# Minibinder substitutions against a Synechococcales chorismate mutase domain-containing protein

Target sequence: MNDGPADSLLGSLCREMGKLLSRRRQIATQLTRCRDAGLIRRLQGELQRMAVRQAEVHAVGLALRRAPGLDPFSVAFLVELSRRHSLA

Starting binder: SKILKKTAKKFLKKVKKIVKKYKGDPKKIKKKLIKLIKKLIEVYEDLAPELEEEIDDPDELGKAAEELIEELLEVAQGFFKSANEIIEEASQ

Predicted complex (target, then binder):
Amino acid sequence: MNDGPADSLLGSLCREMGKLLSRRRQIATQLTRCRDAGLIRRLQGELQRMAVRQAEVHAVGLALRRAPGLDPFSVAFLVELSRRHSLA
Amino acid sequence: SKILKKTAKKFLKKVKKIVKKYKGDPKKIKKKLIKLIKKLIEVYEDLAPELEEEIDDPDELGKAAEELIEELLEVAQGFFKSANEIIEEASQ
């Protein structure tokens, strides 16, 4: 994944997606246990910002399909990893 | 967990079969291999909720989730490298 400037971007985006997915899991667990309305609102705001960032990464992945010299499987992986699932 | 590694190894066997079956049609080979990538991510998505059921501490859950996603990334990178090697060898 990290074999040049464009590959460095691809690897960085995949790692960023990993952090987003991990943090989303943490927030989902916190929301099932939290009853404080202020904290709930803050956690939901974080989820929304993460959904926006995820959509941005997905758009970059689609654009990278057109970039020459990139591993097409790594690009497809980024596109699928960043694909929005049932999140609001 | 070793489930992601076992899945990737099983998929590499399928890569060899796909390359042999569709020799001369690289677009179809690519399409079939992308399907395997989707299935690998689905395996990850099935494993991640099990962490929520097994781990109550949010910090431990976060660490386990990070370890699982890092395993996915590592396994995927190895899978892409091996798949490209198989395709390269078959094109000669």

However plausible they look, all the structures and binding effects here are computed predictions, not measurements.

## I37F+E45N+P49Q

Against the target, I37F+E45N+P49Q makes for a far worse predicted binder than the start. Binder F37 keeps target F73 but trades F77 for A76, N45 hardly engages, and Q49 only grazes target R25, where proline packed. Either packing loss could matter, but the triple cannot separate them.

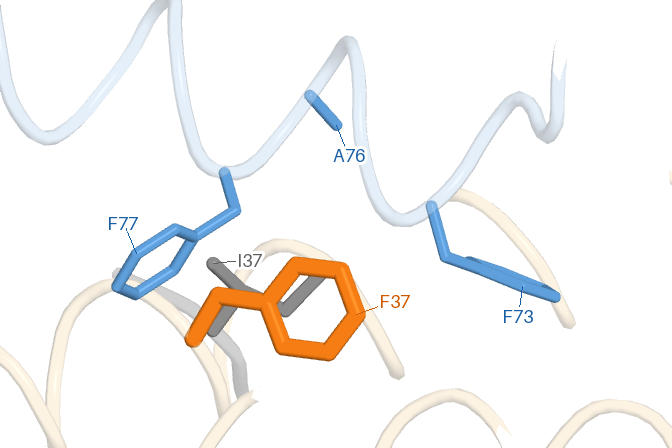
I37F beside target F73, A76 and F77, with the old side chain gray, the new one orange and target residues blue. In every panel, a dashed line is a polar contact in that particular model; a bond that most other predictions lack is treated as absent in the text.

## E66T+I69Q+L73M

Following E66T+I69Q+L73M, the binder is predicted to hold the target less tightly. Position 66 still only brushes target S22, while M73 keeps target C14 and F77 but loses R15. Q69 puts a polar amide against target G18, possibly a poor replacement for a hydrophobic side chain.

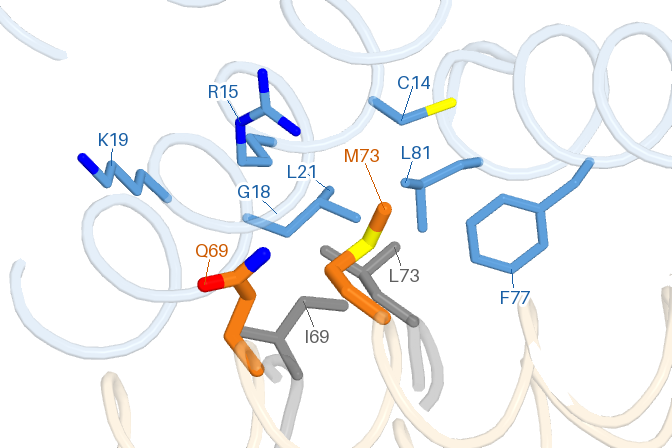
L73M and I69Q near target C14, R15, G18 and F77.

## A48V

Think of A48V as neutral for predicted binding. Valine rests against target R25 just as alanine does, suggesting room for a little extra bulk but no reward for it. The start remains the incumbent.

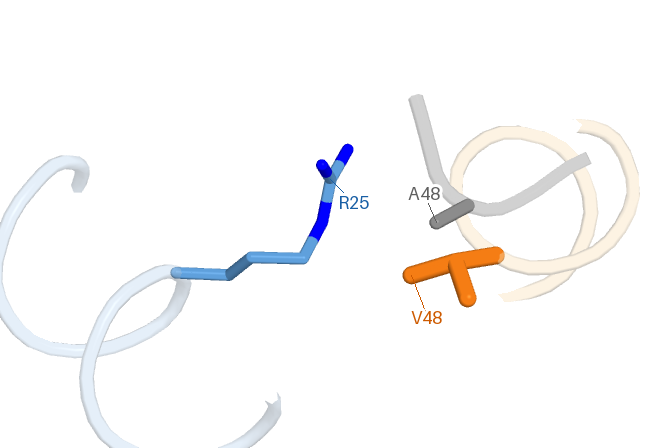
A48V beside target R25.

## A48W

What A48W does, basically, is reduce predicted binding. The indole reaches target S22 as well as R25, but the pose shifts. Despite some new packing along binder helix 2, binder I69 and L73 lose target G18 and R15, respectively. The ring may be too large to fit without displacing the binder.

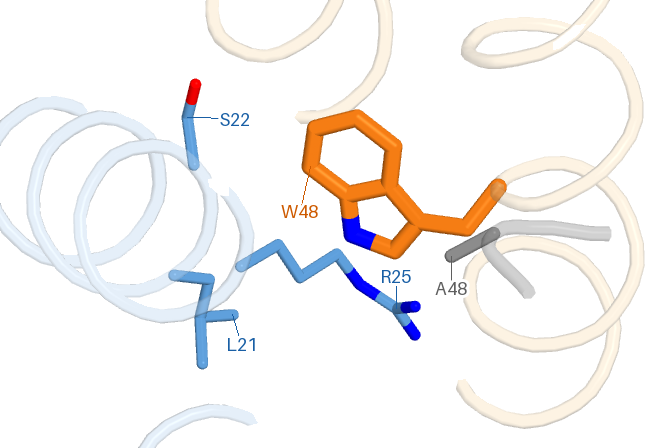
A48W with target L21, S22 and R25.

## I37F+E52D+F80L

I37F+E52D+F80L is expected to weaken binding severely. In the incumbent, I37 and F80 both contact target F73 and F77, and E52 forms a salt bridge with target R25. The mutant cannot be placed reliably, so disruption of those contacts is only a plausible explanation.

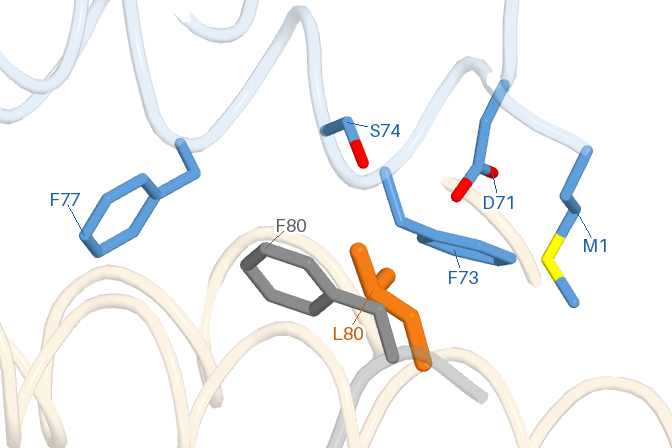
F80L with target M1, D71, F73, S74 and F77.

## N84G

N84G makes for a better predicted binder and becomes the incumbent. Glycine gives up asparagine's hydrogen bond to target D71 and its packing against F73. The binder repositions, bringing its K30, I37 and L40 onto target F73, A76 and F77, respectively, which may outweigh the lost contacts.

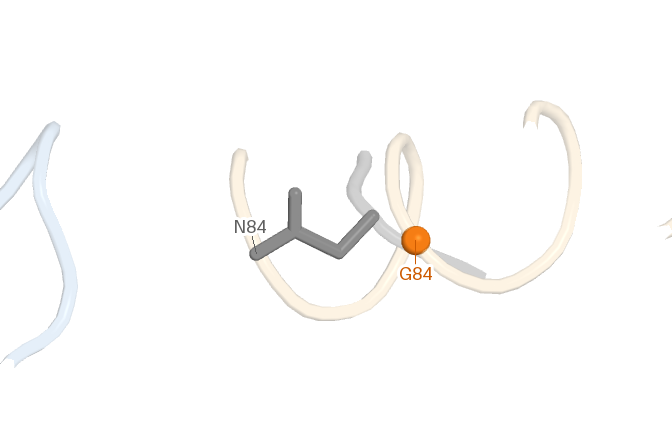
N84G, with the old binder laid onto the new pose and no target residue close enough to draw.

## P58N+Q77L+F80R

Following P58N+Q77L+F80R, modelled binding is far weaker, and no dependable pose emerges. The incumbent's P58 and Q77 scarcely reach the target, whereas F80 lies against target D71, P72 and F73. Swapping that ring for a charge is the natural suspect, though it is not isolated here.

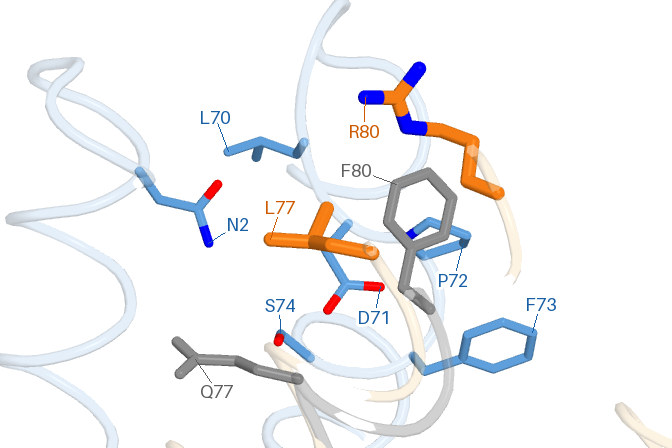
F80R and Q77L, laid onto the earlier pose, near target D71, P72, F73 and S74.

## L33I

Think of L33I as making no real difference to computed binding. Both isomers offer a hydrophobic surface to target F73, and the incumbent keeps its leucine.

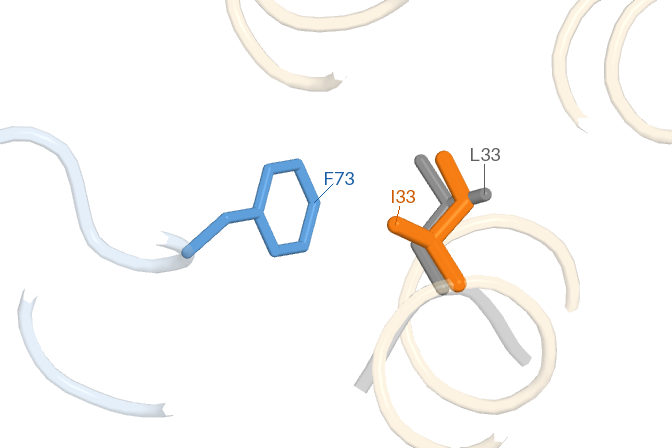
L33I beside target F73.

## E45L

What E45L does is leave predicted binding about where it was. Leucine finds target H85, where glutamate had no stable partner, but binder I34, I37 and L40 lose contacts with target F73, A76 and F77. Gains and losses may cancel, and E45 stays.

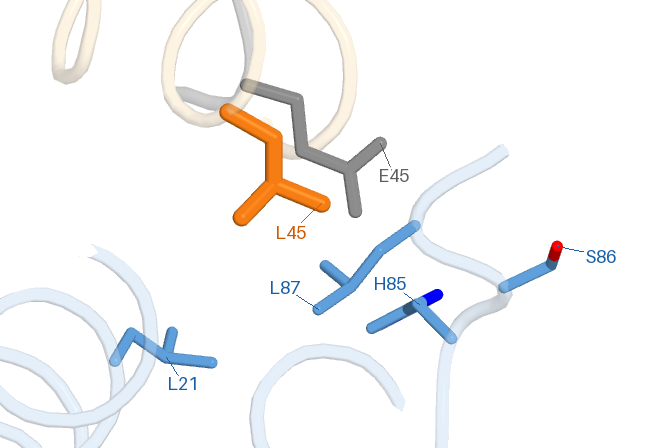
E45L among target L21, H85, S86 and L87.

## E42D

E42D is expected to improve binding, and it joins N84G in the incumbent. Glutamate had no lasting contact, while the shorter aspartate forms a salt bridge with target R84. Binder E52 also picks up target S22, and binder A65 meets target K19, so the bridge need not be the cause.

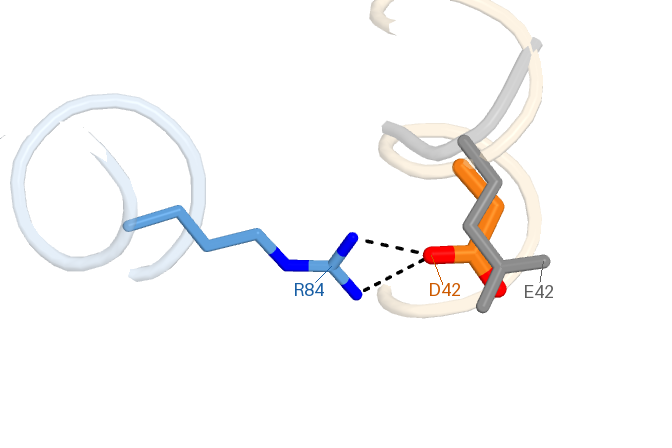
E42D beside target R84.

## L33I on the E42D+N84G background

This time L33I makes for a worse predicted binder. I33 still touches target F73, but binder I34, I37 and L40 lose packing around it, even as binder F80 gains some. Branching nearer the backbone may unsettle helix 2 in a way that depends on the background.

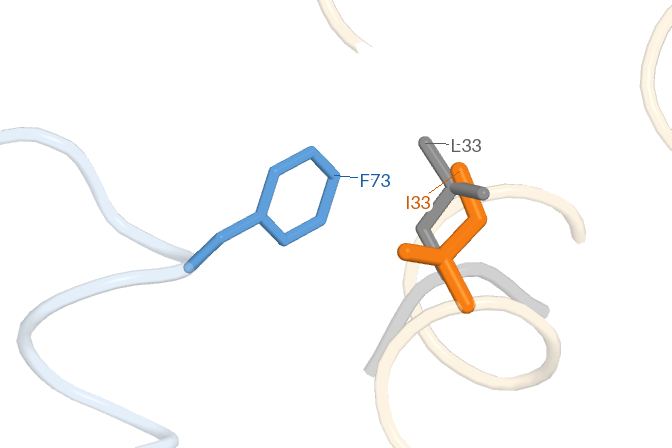
L33I next to target F73.

## I69F

Following I69F, the binder is predicted to bind about as tightly as the incumbent, which stays. The ring keeps target C14, G18 and L81 and exchanges F77 for L21. The pose shifts, adding hydrogen bonds to target Q26 and R33 but shedding helix 2 packing around target F73, apparently an even trade.

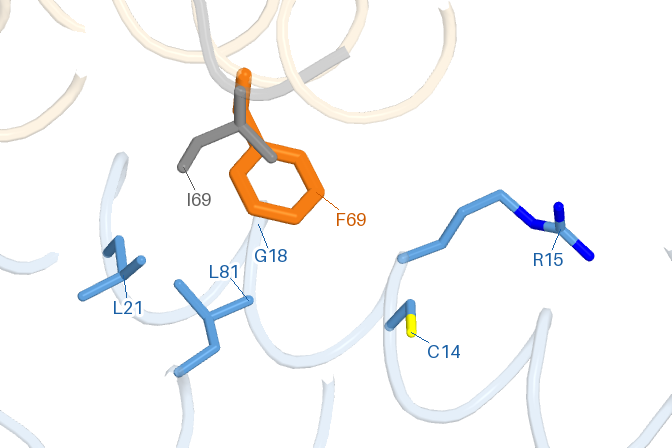
I69F near target C14, G18, L21 and L81, with the old binder laid onto the new pose.

## I37A

Think of I37A as a downgrade to predicted binding. Isoleucine spans target F73, A76 and F77, while alanine reaches only F73. A lone methyl probably covers too little of this hydrophobic patch.

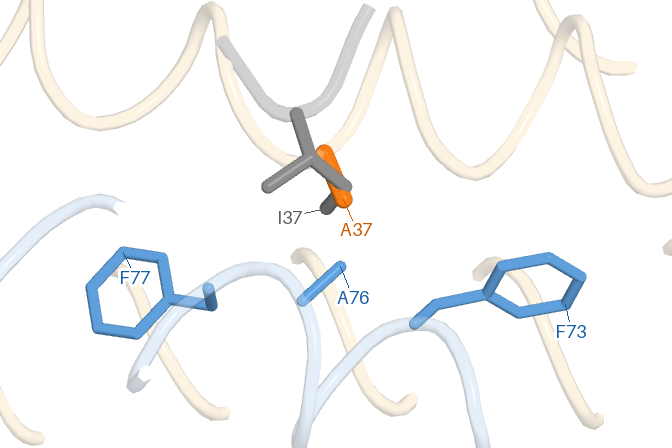
I37A facing target F73, A76 and F77.

## D42W

Basically, D42W leaves computed binding as it was. The salt bridge to target R84 disappears and tryptophan finds no steady partner. The bridge therefore looks dispensable, and the contacts do not fully explain why aspartate beat glutamate. D42 is retained.

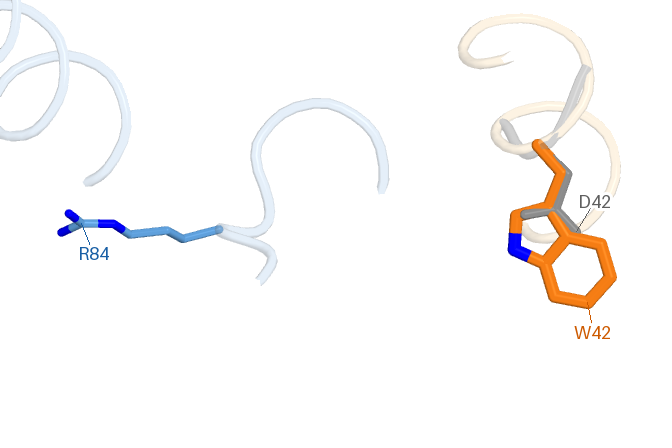
D42W beside target R84.

## P49D+I69F+G84N

P49D+I69F+G84N is expected to improve binding, and all three substitutions carry forward. D49 turns proline's packing against target R25 into a salt bridge, F69 again reaches target L21, and the restored N84 regains target D71 and F73 in a shifted pose.

Earlier, I69F alone was neutral and removing N84 helped. That makes the new charge pair a tempting explanation, but P49D is never tested alone, and the three may depend on one another.

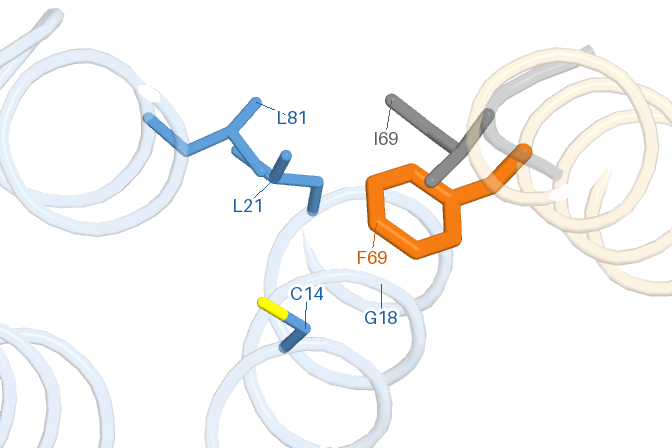
I69F with target C14, G18, L21 and L81, the old binder laid onto the new pose.

## I37A+G62D+Q77E

Against the target, I37A+G62D+Q77E makes for a worse modelled binder. D62 gains a salt bridge to target R25 and a hydrogen bond to Q26. However, A37 loses target F73 and only skims F77, while E77 gives up glutamine's contact with target M1. The new polar contacts seemingly cannot repay the lost packing.

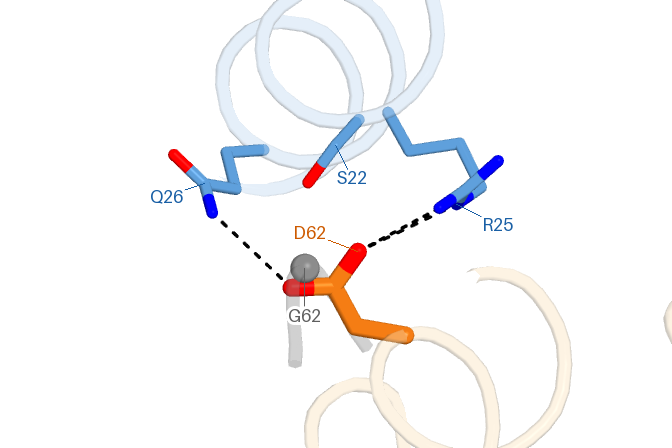
G62D near target S22, R25 and Q26.

## I37T

Following I37T, predicted binding roughly matches that of the incumbent, which keeps I37. Threonine retains target F77, and binder I34 takes up the contact with target F73. Being beta-branched like isoleucine, threonine may preserve enough shape where alanine does not.

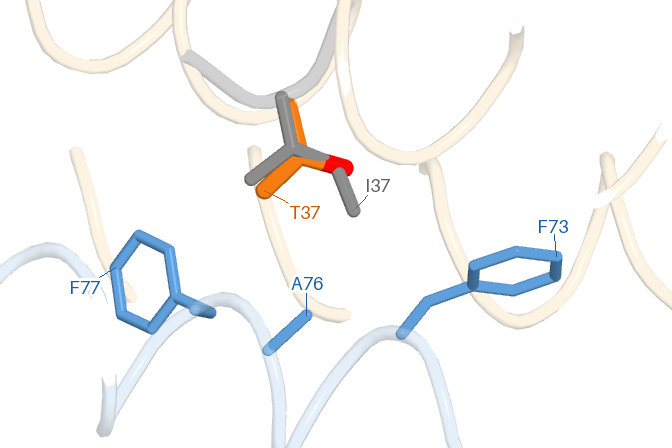
I37T facing target F73, A76 and F77.

## E45Q+A48Y+D49Q

Think of E45Q+A48Y+D49Q as a step down in expected binding. Neutralizing the two acids removes salt bridges to target R84 and R25, although Q45 still hydrogen-bonds to R84. Y48 adds hydrogen bonds to target S22, but binder D56 and P58 lose theirs to target R33 and Q26. Lost charge, bulk at position 48, or both could be responsible.

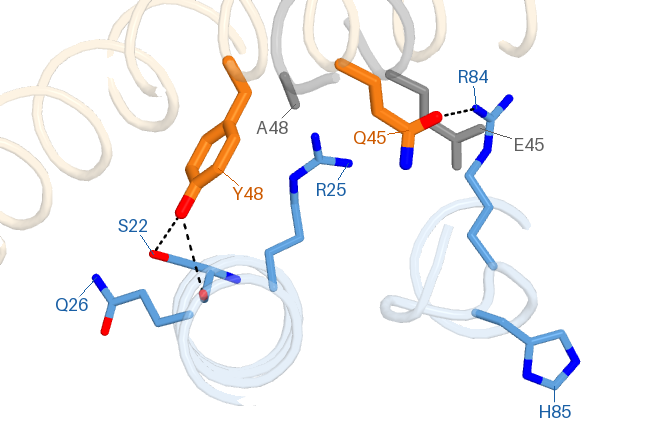
E45Q and A48Y with target S22, R25, Q26, R84 and H85.

## The resulting design

The best of the series is the starting sequence with E42D+P49D+I69F. It has a confidently modelled interface and is predicted to bind far better than the start.

Final binder: SKILKKTAKKFLKKVKKIVKKYKGDPKKIKKKLIKLIKKLIDVYEDLADELEEEIDDPDELGKAAEELFEELLEVAQGFFKSANEIIEEASQ

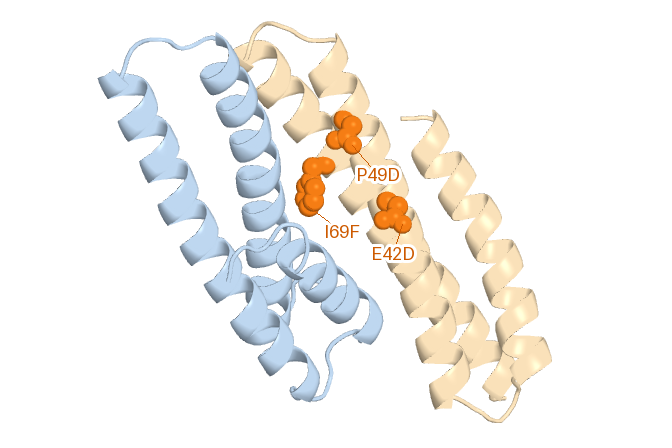
The final complex, with the target pale blue, the binder pale orange and side chains that differ from the start as orange spheres.

## What this target wants

The predictions favor hydrophobic coverage of target F73 and F77, supplied by binder L33, I37 and I41 on helix 2 and L72, A76, F80 and I87 on helix 3. Binder position 37 tolerates threonine, and position 69 accepts isoleucine or phenylalanine against target C14, G18 and L81.

Around that core, they favor acids facing the target's arginines: binder D49 and E52 at target R25, and binder D42 and E45 at target R84. Not every bridge is essential, since position 42 also tolerates tryptophan. Whether glycine or asparagine suits binder position 84 may depend on the pose.

In the binder, the predictions argue against alanine at 37, large aromatics at 48 and, in some backgrounds, isoleucine at 33. Replacing F80 or putting phenylalanine at 37 also looks risky, though that evidence comes only from combined substitutions.